The target is the Halobacterial output domain-containing protein from Haloferax volcanii.

Target sequence: MEDRSFPDTDTETVRVQFENGPVFRVSKGLSLREIVAHLLTPGLDEELESTLEELHSAAERQAKNGVEPDFTVLLDGVPADFDTTIDSEGLTQIRILKDAD

Starting nanobody, numbered sequentially along the chain: QVQLQESGGGLVQPGGSLTLSCAASGYTDSIDIMGWFRQAPGKENEGVAAIRYYGDRTTYADSVKGRFTISRDNAKDTVYLRMNSLKPEDTAIYYCASYVRVPGPLIHREYWGQGTQVTVSS

A model of the two together, with the target as the first chain:
């Protein structure tokens, strides 16, 4: 699917969407960890704040203490870790899969 | 926290004119770009025109150059799309969209209006 967007003066951006939430345009090549950290700004997005806090805390625990999260992050349905970079043109959907029935 | 409200759509004959408005409300201080997309039945979303919040830079799709003009009233946080010489091919739902700057390198949050129908038919 071709992504038709406004003419953009920034040379390389990609689109990401957490679950069914808002769409963000971010620099190409940022890792999931970096994107979460940048979007976790107080008051920026009340709908995603708890999800971003959970992701950020899990990424910090993994980096500092080696503790793996009890969930899986899916990028367009494909499991990914926090160091996965997002480079795909078009929209990347980010979903959180927790162990539940 | 930006809401976009389109207005000005309707039914018009070929060769006619319409002006669309898009009013932004909420936390508008970080708006970077506003503009218009359109989607005709069975077709992909197409960028039509855009304007920077600061400065006078505008851009247009080739299919509308010379016929459409985008402008902005800074005092009202409103963007206008003046559409002249309308053709049946311009029939579509027109969406206002805004790219709002968020902290971080080159990060925008997209906001979209609900759309306004433009129908060009005899």
């Amino acid at each position: 699917m071709e992504d038709r967007s406004f003419p953009d003066t920034d040379t390389e951006t990609v689109r990401v969407q957490f679950e069914n939430g808002p769409v963000f345009r971010v620099s190409k090549g940022l890792s999931l960890r970096e994107i979460v950290a940048h979007l976790l700004t107080p008051g920026l997005d009340e709908e995603l704040e708890s999800t971003l806090e959970e992701l950020h805390s899990a990424a910090e625990r993994q980096a500092k203490n080696g503790v793996e999260p009890d969930f899986t992050v899916l990028l367009d349905g494909v499991p990914a870790d926090f160091d996965t970079t997002i480079d795909s043109e078009g929209l990347t959907q980010i979903r959180i899969l927790k162990d539940a029935d | 926290q930006v809401q976009l409200q389109e207005s000005g759509g309707g039914l018009v004959q070929p060769g006619g004119s319409l002006t669309l408005s898009c009013a932004a409300s909420g936390y508008t201080d970080s708006i970077d770009i506003m503009g218009w997309f359109r989607q005709a039945p069975g077709k992909e979303n197409e960028g039509v025109a855009a304007i920077r919040y600061y400065g006078d830079r505008t851009t247009y799709a080739d299919s509308v150059k010379g016929r459409f003009t985008i402008s902005r009233d800074n005092a009202k946080d409103t963007v206008y799309l003046r559409m002249n010489s309308l053709k049946p091919e311009d029939t579509a739902i027109y969406y206002c969209a805004s790219y709002v700057r968020v902290p971080g390198p080159l990060i925008h949050r997209e906001y979209w209006g609900q759309g306004t129908q433009v129908t060009v038919s005899s």

Every structure and binding outcome we discuss is computed rather than measured.

## Trial 1: R52L+E110A

In the R52L+E110A variant, the predicted interaction with the target is greatly weakened. Binder E110, in CDR3, starts out salt-bridged to target R15 and R25, which alanine cannot do. Binder R52 has no stable contact, so we suspect the lost charge, but the variant cannot be placed reliably. The starting design remains the parent, our best so far.

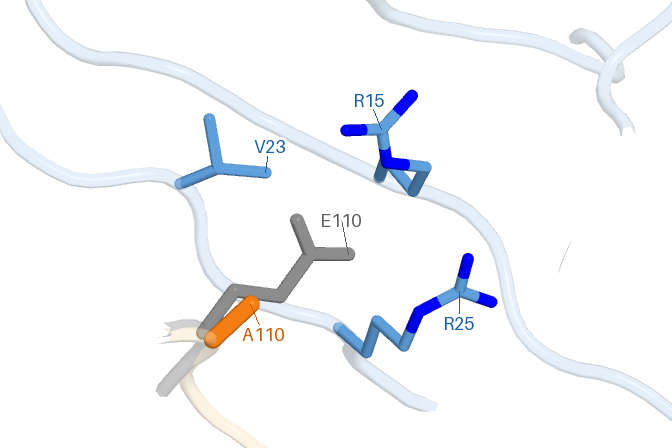
E110A on the parent's pose, with the old side chain gray, the new one orange, and target R15, V23 and R25 blue. Only one of the repeated predictions is pictured each time, with dashes for its possible hydrogen bonds; the text counts only contacts that most of the models share.

## Trial 2: G35H+Y99S+R109V

Looking at G35H+Y99S+R109V, the computed binding verdict is strongly unfavorable. In the parent, G35 grazes target F6, Y99 rests against F6 and hydrogen-bonds to target R25, and R109 lies across target P22 and F24 while pairing with D45. Serine and valine probably give up much of this, though no dependable pose emerges.

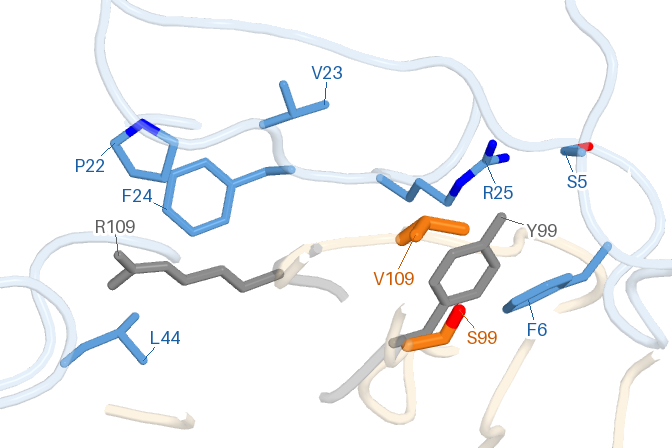
R109V and Y99S on the parent's pose, near target F6, P22, F24 and R25.

## Trial 3: R52S+R109H

R52S+R109H in the binder is expected to lower affinity sharply. Histidine is shorter than arginine and mostly neutral, a poor stand-in for the salt bridge to target D45. That is an inference, since the variant's placement is uncertain.

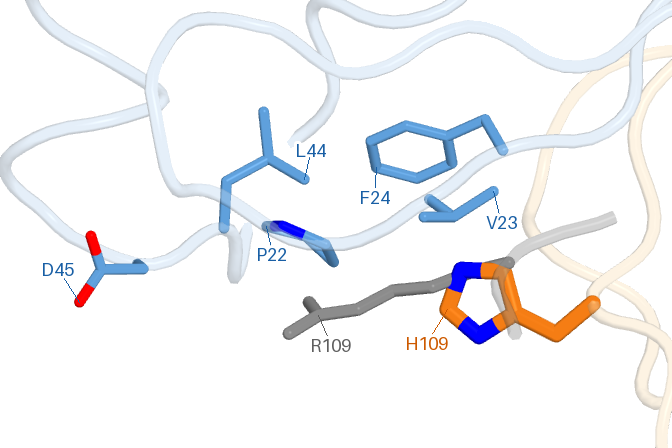
R109H with target P22, F24 and D45.

## Trial 4: R52K+R109N

With R52K+R109N, the modelled interaction is much weaker. Lysine conserves the charge at binder position 52, so suspicion falls on asparagine, which lacks arginine's reach and charge. We have no trustworthy pose to check this against.

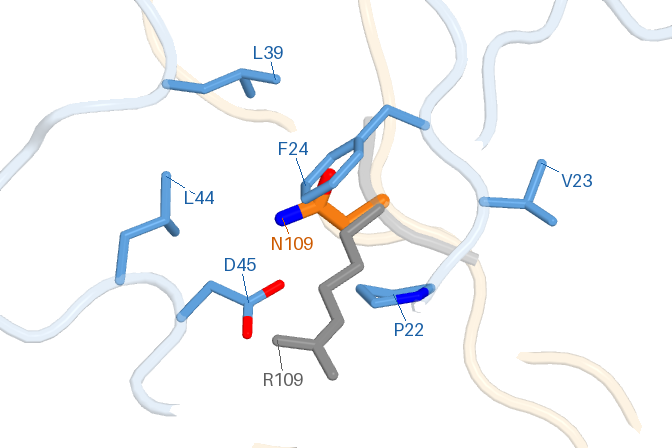
R109N on the parent's pose, beside target P22, F24 and D45.

## Trial 5: Y99R+R109T

For Y99R+R109T, the predicted verdict is heavily unfavorable. Arginine at binder position 99 would bring positive charge toward target R25, while threonine cannot form the salt bridge to target D45. Either could hurt, and the binding geometry is unresolved.

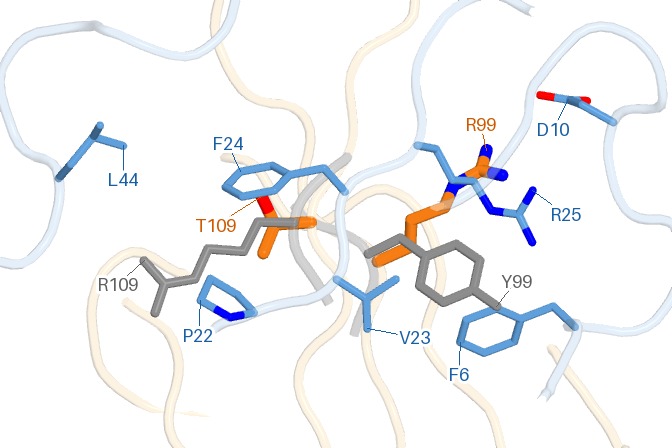
R109T and Y99R with target F6, P22, F24 and R25.

## Trial 6: Y99V+L106I+I107V

Y99V+L106I+I107V is expected to lower affinity. Valine cannot supply tyrosine's hydrogen bond to target R25, and trimming binder I107 may loosen its fit against target V26 and H38. Binder L106 only skims the target in the parent. Without a reliable pose, these remain possibilities.

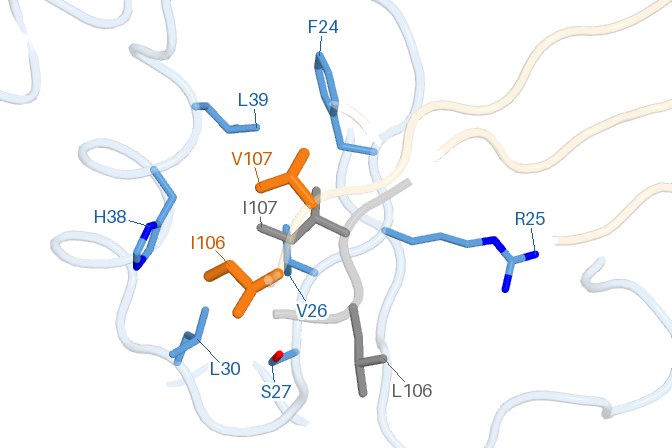
I107V and L106I with target V26, S27 and H38.

## Trial 7: Y99E+P103A

In the Y99E+P103A variant, the predicted interaction is strengthened. Binder E99 still touches target F6 and now forms a salt bridge with R25, where tyrosine offered a hydrogen bond. Binder A103 meets target H38, whereas the proline sat against T41.

The surrounding loop adjusts too. Binder P105 leaves target H38, L106 takes up contact with it and gains a backbone hydrogen bond to target S27, and I107 reaches target F24. Charge pairing and a more flexible loop may both contribute. This becomes the parent.

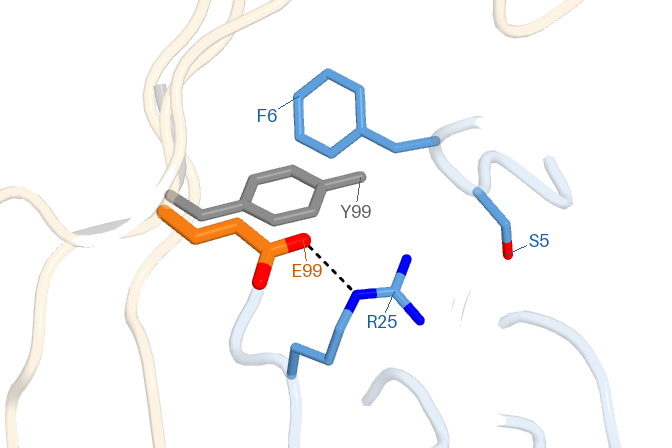
Y99E with target S5, F6 and R25.

## Trial 8: I33V+Y54R+P105D

Looking at I33V+Y54R+P105D, the computed verdict is favorable. Binder V33 keeps the contact with target F6, R54 finds no lasting partner, and D105 brushes target S27 as proline did. Elsewhere, binder V102 now rests on target F24, but the contacts do not reveal which substitution helps. We carry all three forward as the new parent.

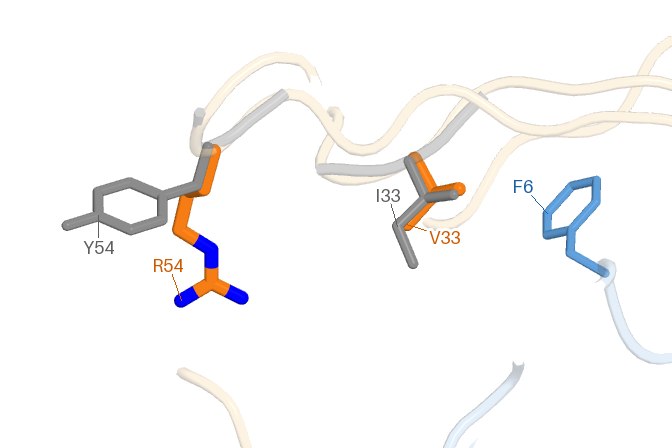
I33V and Y54R, shown with target F6.

## Trial 9: A103M+R109W

A103M+R109W is expected to reduce affinity greatly. Methionine adds bulk where alanine fits against target H38, and tryptophan offers target D45 no charge. The pose is uncertain, but size alone seems insufficient at binder position 109.

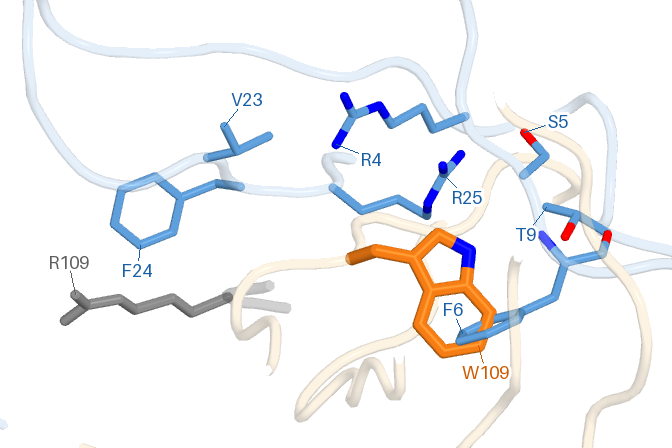
R109W on the parent's pose, with target F6, V23, F24 and R25.

## Trial 10: R57H+I107L+R109N

With R57H+I107L+R109N, the modelled interaction is far weaker. The parent's I107 nestles among target F24, V26, L30, I35, H38 and L39, a largely hydrophobic patch where leucine's different branching might fit poorly. Binder R57 has no consistent partner. With R109 also gone and no convincing pose, we cannot single out leucine.

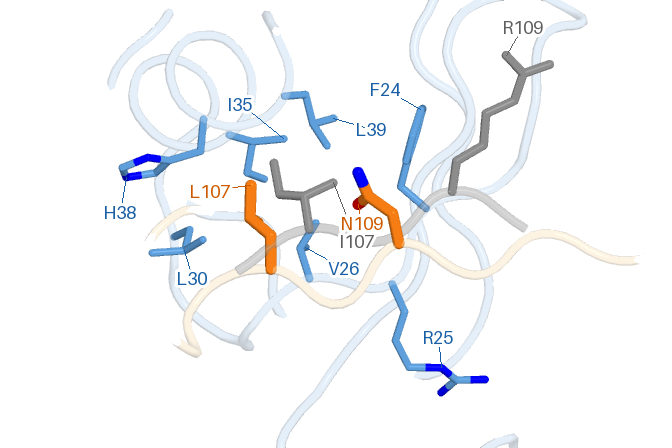
I107L and R109N with target F24, V26, L30, I35, H38 and L39.

## Trial 11: E99Y+R109E

For E99Y+R109E, the predicted binding verdict is strongly unfavorable. Tyrosine lies against target F6 and R25, and glutamate against target P22 and F24, yet the salt bridges from both positions disappear. Binder I107 also loses target L30. Packing apparently does not make up for the missing charge pairs.

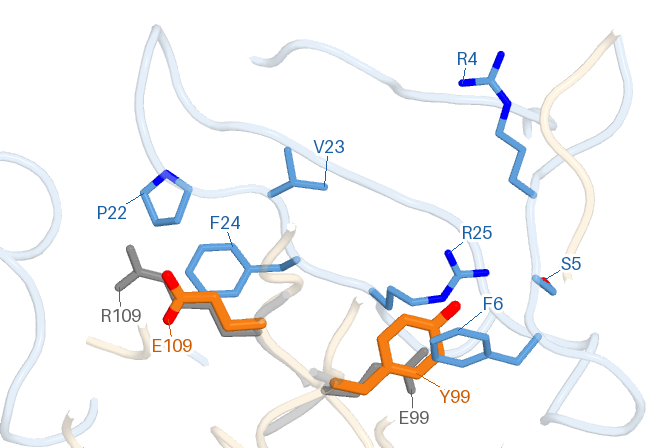
R109E and E99Y with target F6, P22, F24 and R25.

## Trial 12: V33L+G35S+L106A

We expect V33L+G35S+L106A to lower affinity substantially. Binder positions 33, 35 and 50 lose touch with target F6, and binder F37 releases target R4 and S5, suggesting that the larger side chains crowd out this segment. Binder A106 keeps the backbone pairing with target S27, but loses leucine's additional hydrogen bond there and its contact with target H38.

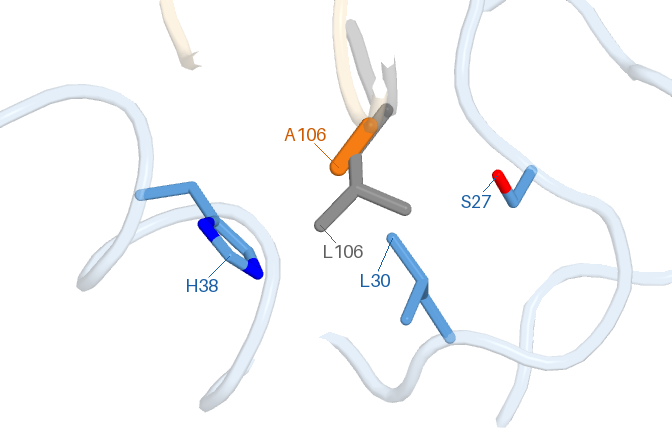
L106A with target S27, L30 and H38.

## Trial 13: T59R+D105N+R109N

In the T59R+D105N+R109N variant, the computed interaction is severely weakened. The parent's T59 sits against target P7 and D8 and hydrogen-bonds to the P7 backbone, a close fit that a long arginine may not reproduce. Binder D105 has little contact to lose, but removing R109 could also explain the result. No reliable pose settles the question.

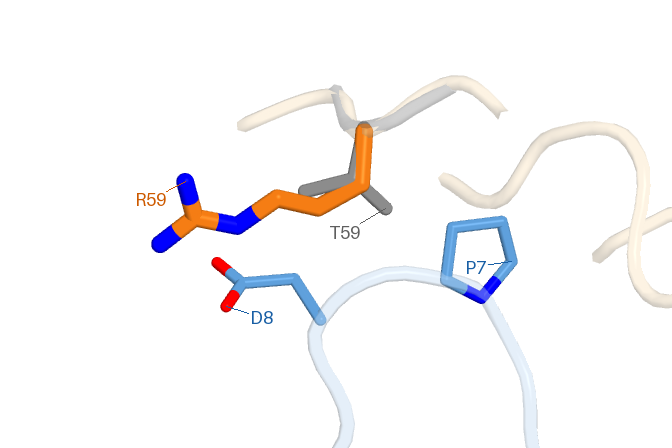
T59R on the parent's pose, beside target P7 and D8.

## Trial 14: S98G+L106I

Looking at S98G+L106I, the predicted verdict is very unfavorable. Isoleucine preserves the contacts with target S27 and H38, and glycine gives up only a glancing touch on target F6. However, binder V102 loses target F24, and binder I107 loses target L30. The direct contacts explain little, so perhaps CDR3 changes shape.

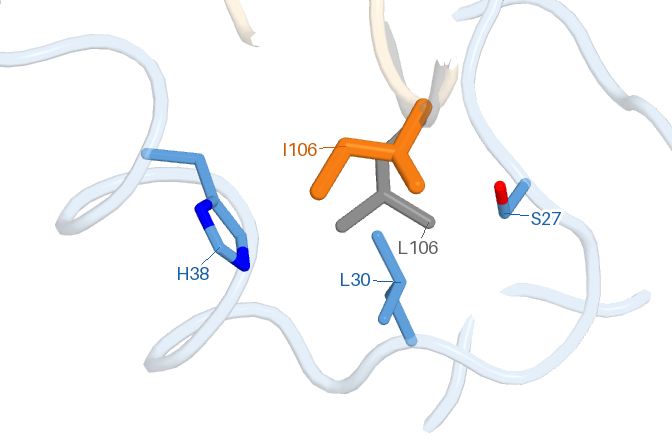
L106I with target S27, L30 and H38.

## Trial 15: R54I+E99Y+D105G

R54I+E99Y+D105G is expected to cost a great deal of affinity. Tyrosine trades the salt bridge to target R25 for a hydrogen bond and packing, while binder position 54 stays unengaged. Next to the new glycine, binder L106 loses its backbone hydrogen bonds to target S27, and I107 slips off target L30. Lost charge and a looser loop are both plausible causes.

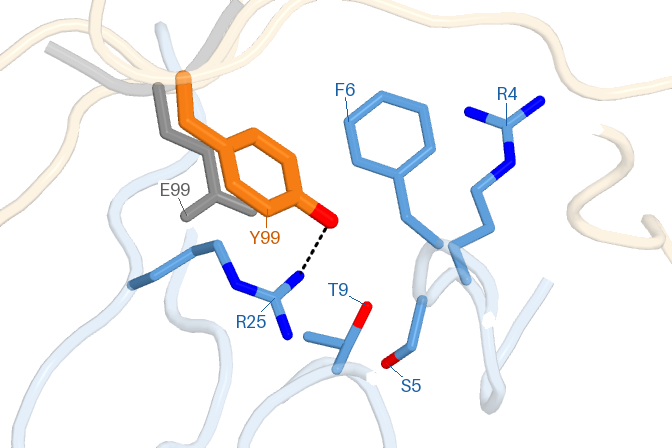
E99Y with target F6 and R25.

## Trial 16: R109L+E110Q

With R109L+E110Q, the modelled interaction is greatly weakened. Leucine cannot pair with target D45, and glutamine keeps glutamate's shape without the charge that suits target R15 and R25. The variant has no dependable pose, but the chemistry points to lost salt bridges.

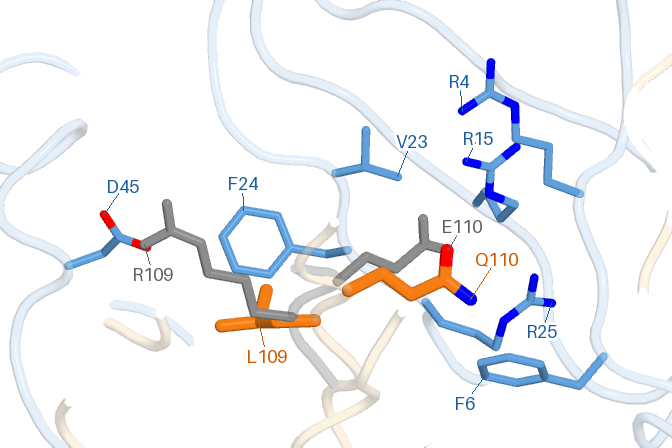
E110Q and R109L on the parent's pose, with target R15, F24, R25 and D45.

## What the predictions favor

The best design is the parent from trial 8, carrying I33V+Y54R+Y99E+P103A+P105D. It is predicted to bind far better than the start, with moderate confidence in its interface.

Final sequence: QVQLQESGGGLVQPGGSLTLSCAASGYTDSIDVMGWFRQAPGKENEGVAAIRYRGDRTTYADSVKGRFTISRDNAKDTVYLRMNSLKPEDTAIYYCASEVRVAGDLIHREYWGQGTQVTVSS

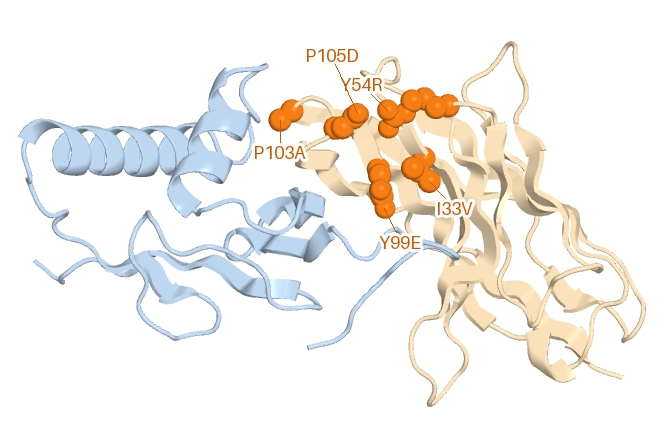
The whole final complex, with the target pale blue, the binder pale orange, and side chains that differ from the start as orange spheres.

So what does this target want? Substitutions always come in groups here, so each preference is an inference. First, the predictions favor complementary charges in CDR3: glutamate at 99 for target R25, glutamate at 110 for target R15 and R25, and arginine at 109 to span target P22 and F24 and reach D45. Every variant lacking that arginine fares far worse.

Second, they favor a loop whose backbone at 106, 108 and 110 pairs with the target strand at S27, R25 and V23. Hydrophobic side chains accompany it, with binder I107 in the patch between the target's strand and helix, V102 on target F24, and L106 and a small A103 against target H38.

Third, they favor room for target F6 among the binder's small V33, G35, A50 and A97, with aromatic F37 alongside and T59 hydrogen-bonding to the target backbone nearby.

The predictions argue against neutralizing or reversing the paired charges, adding bulk around target F6, and assuming that a conservative substitution in CDR3 leaves the rest of the loop in place.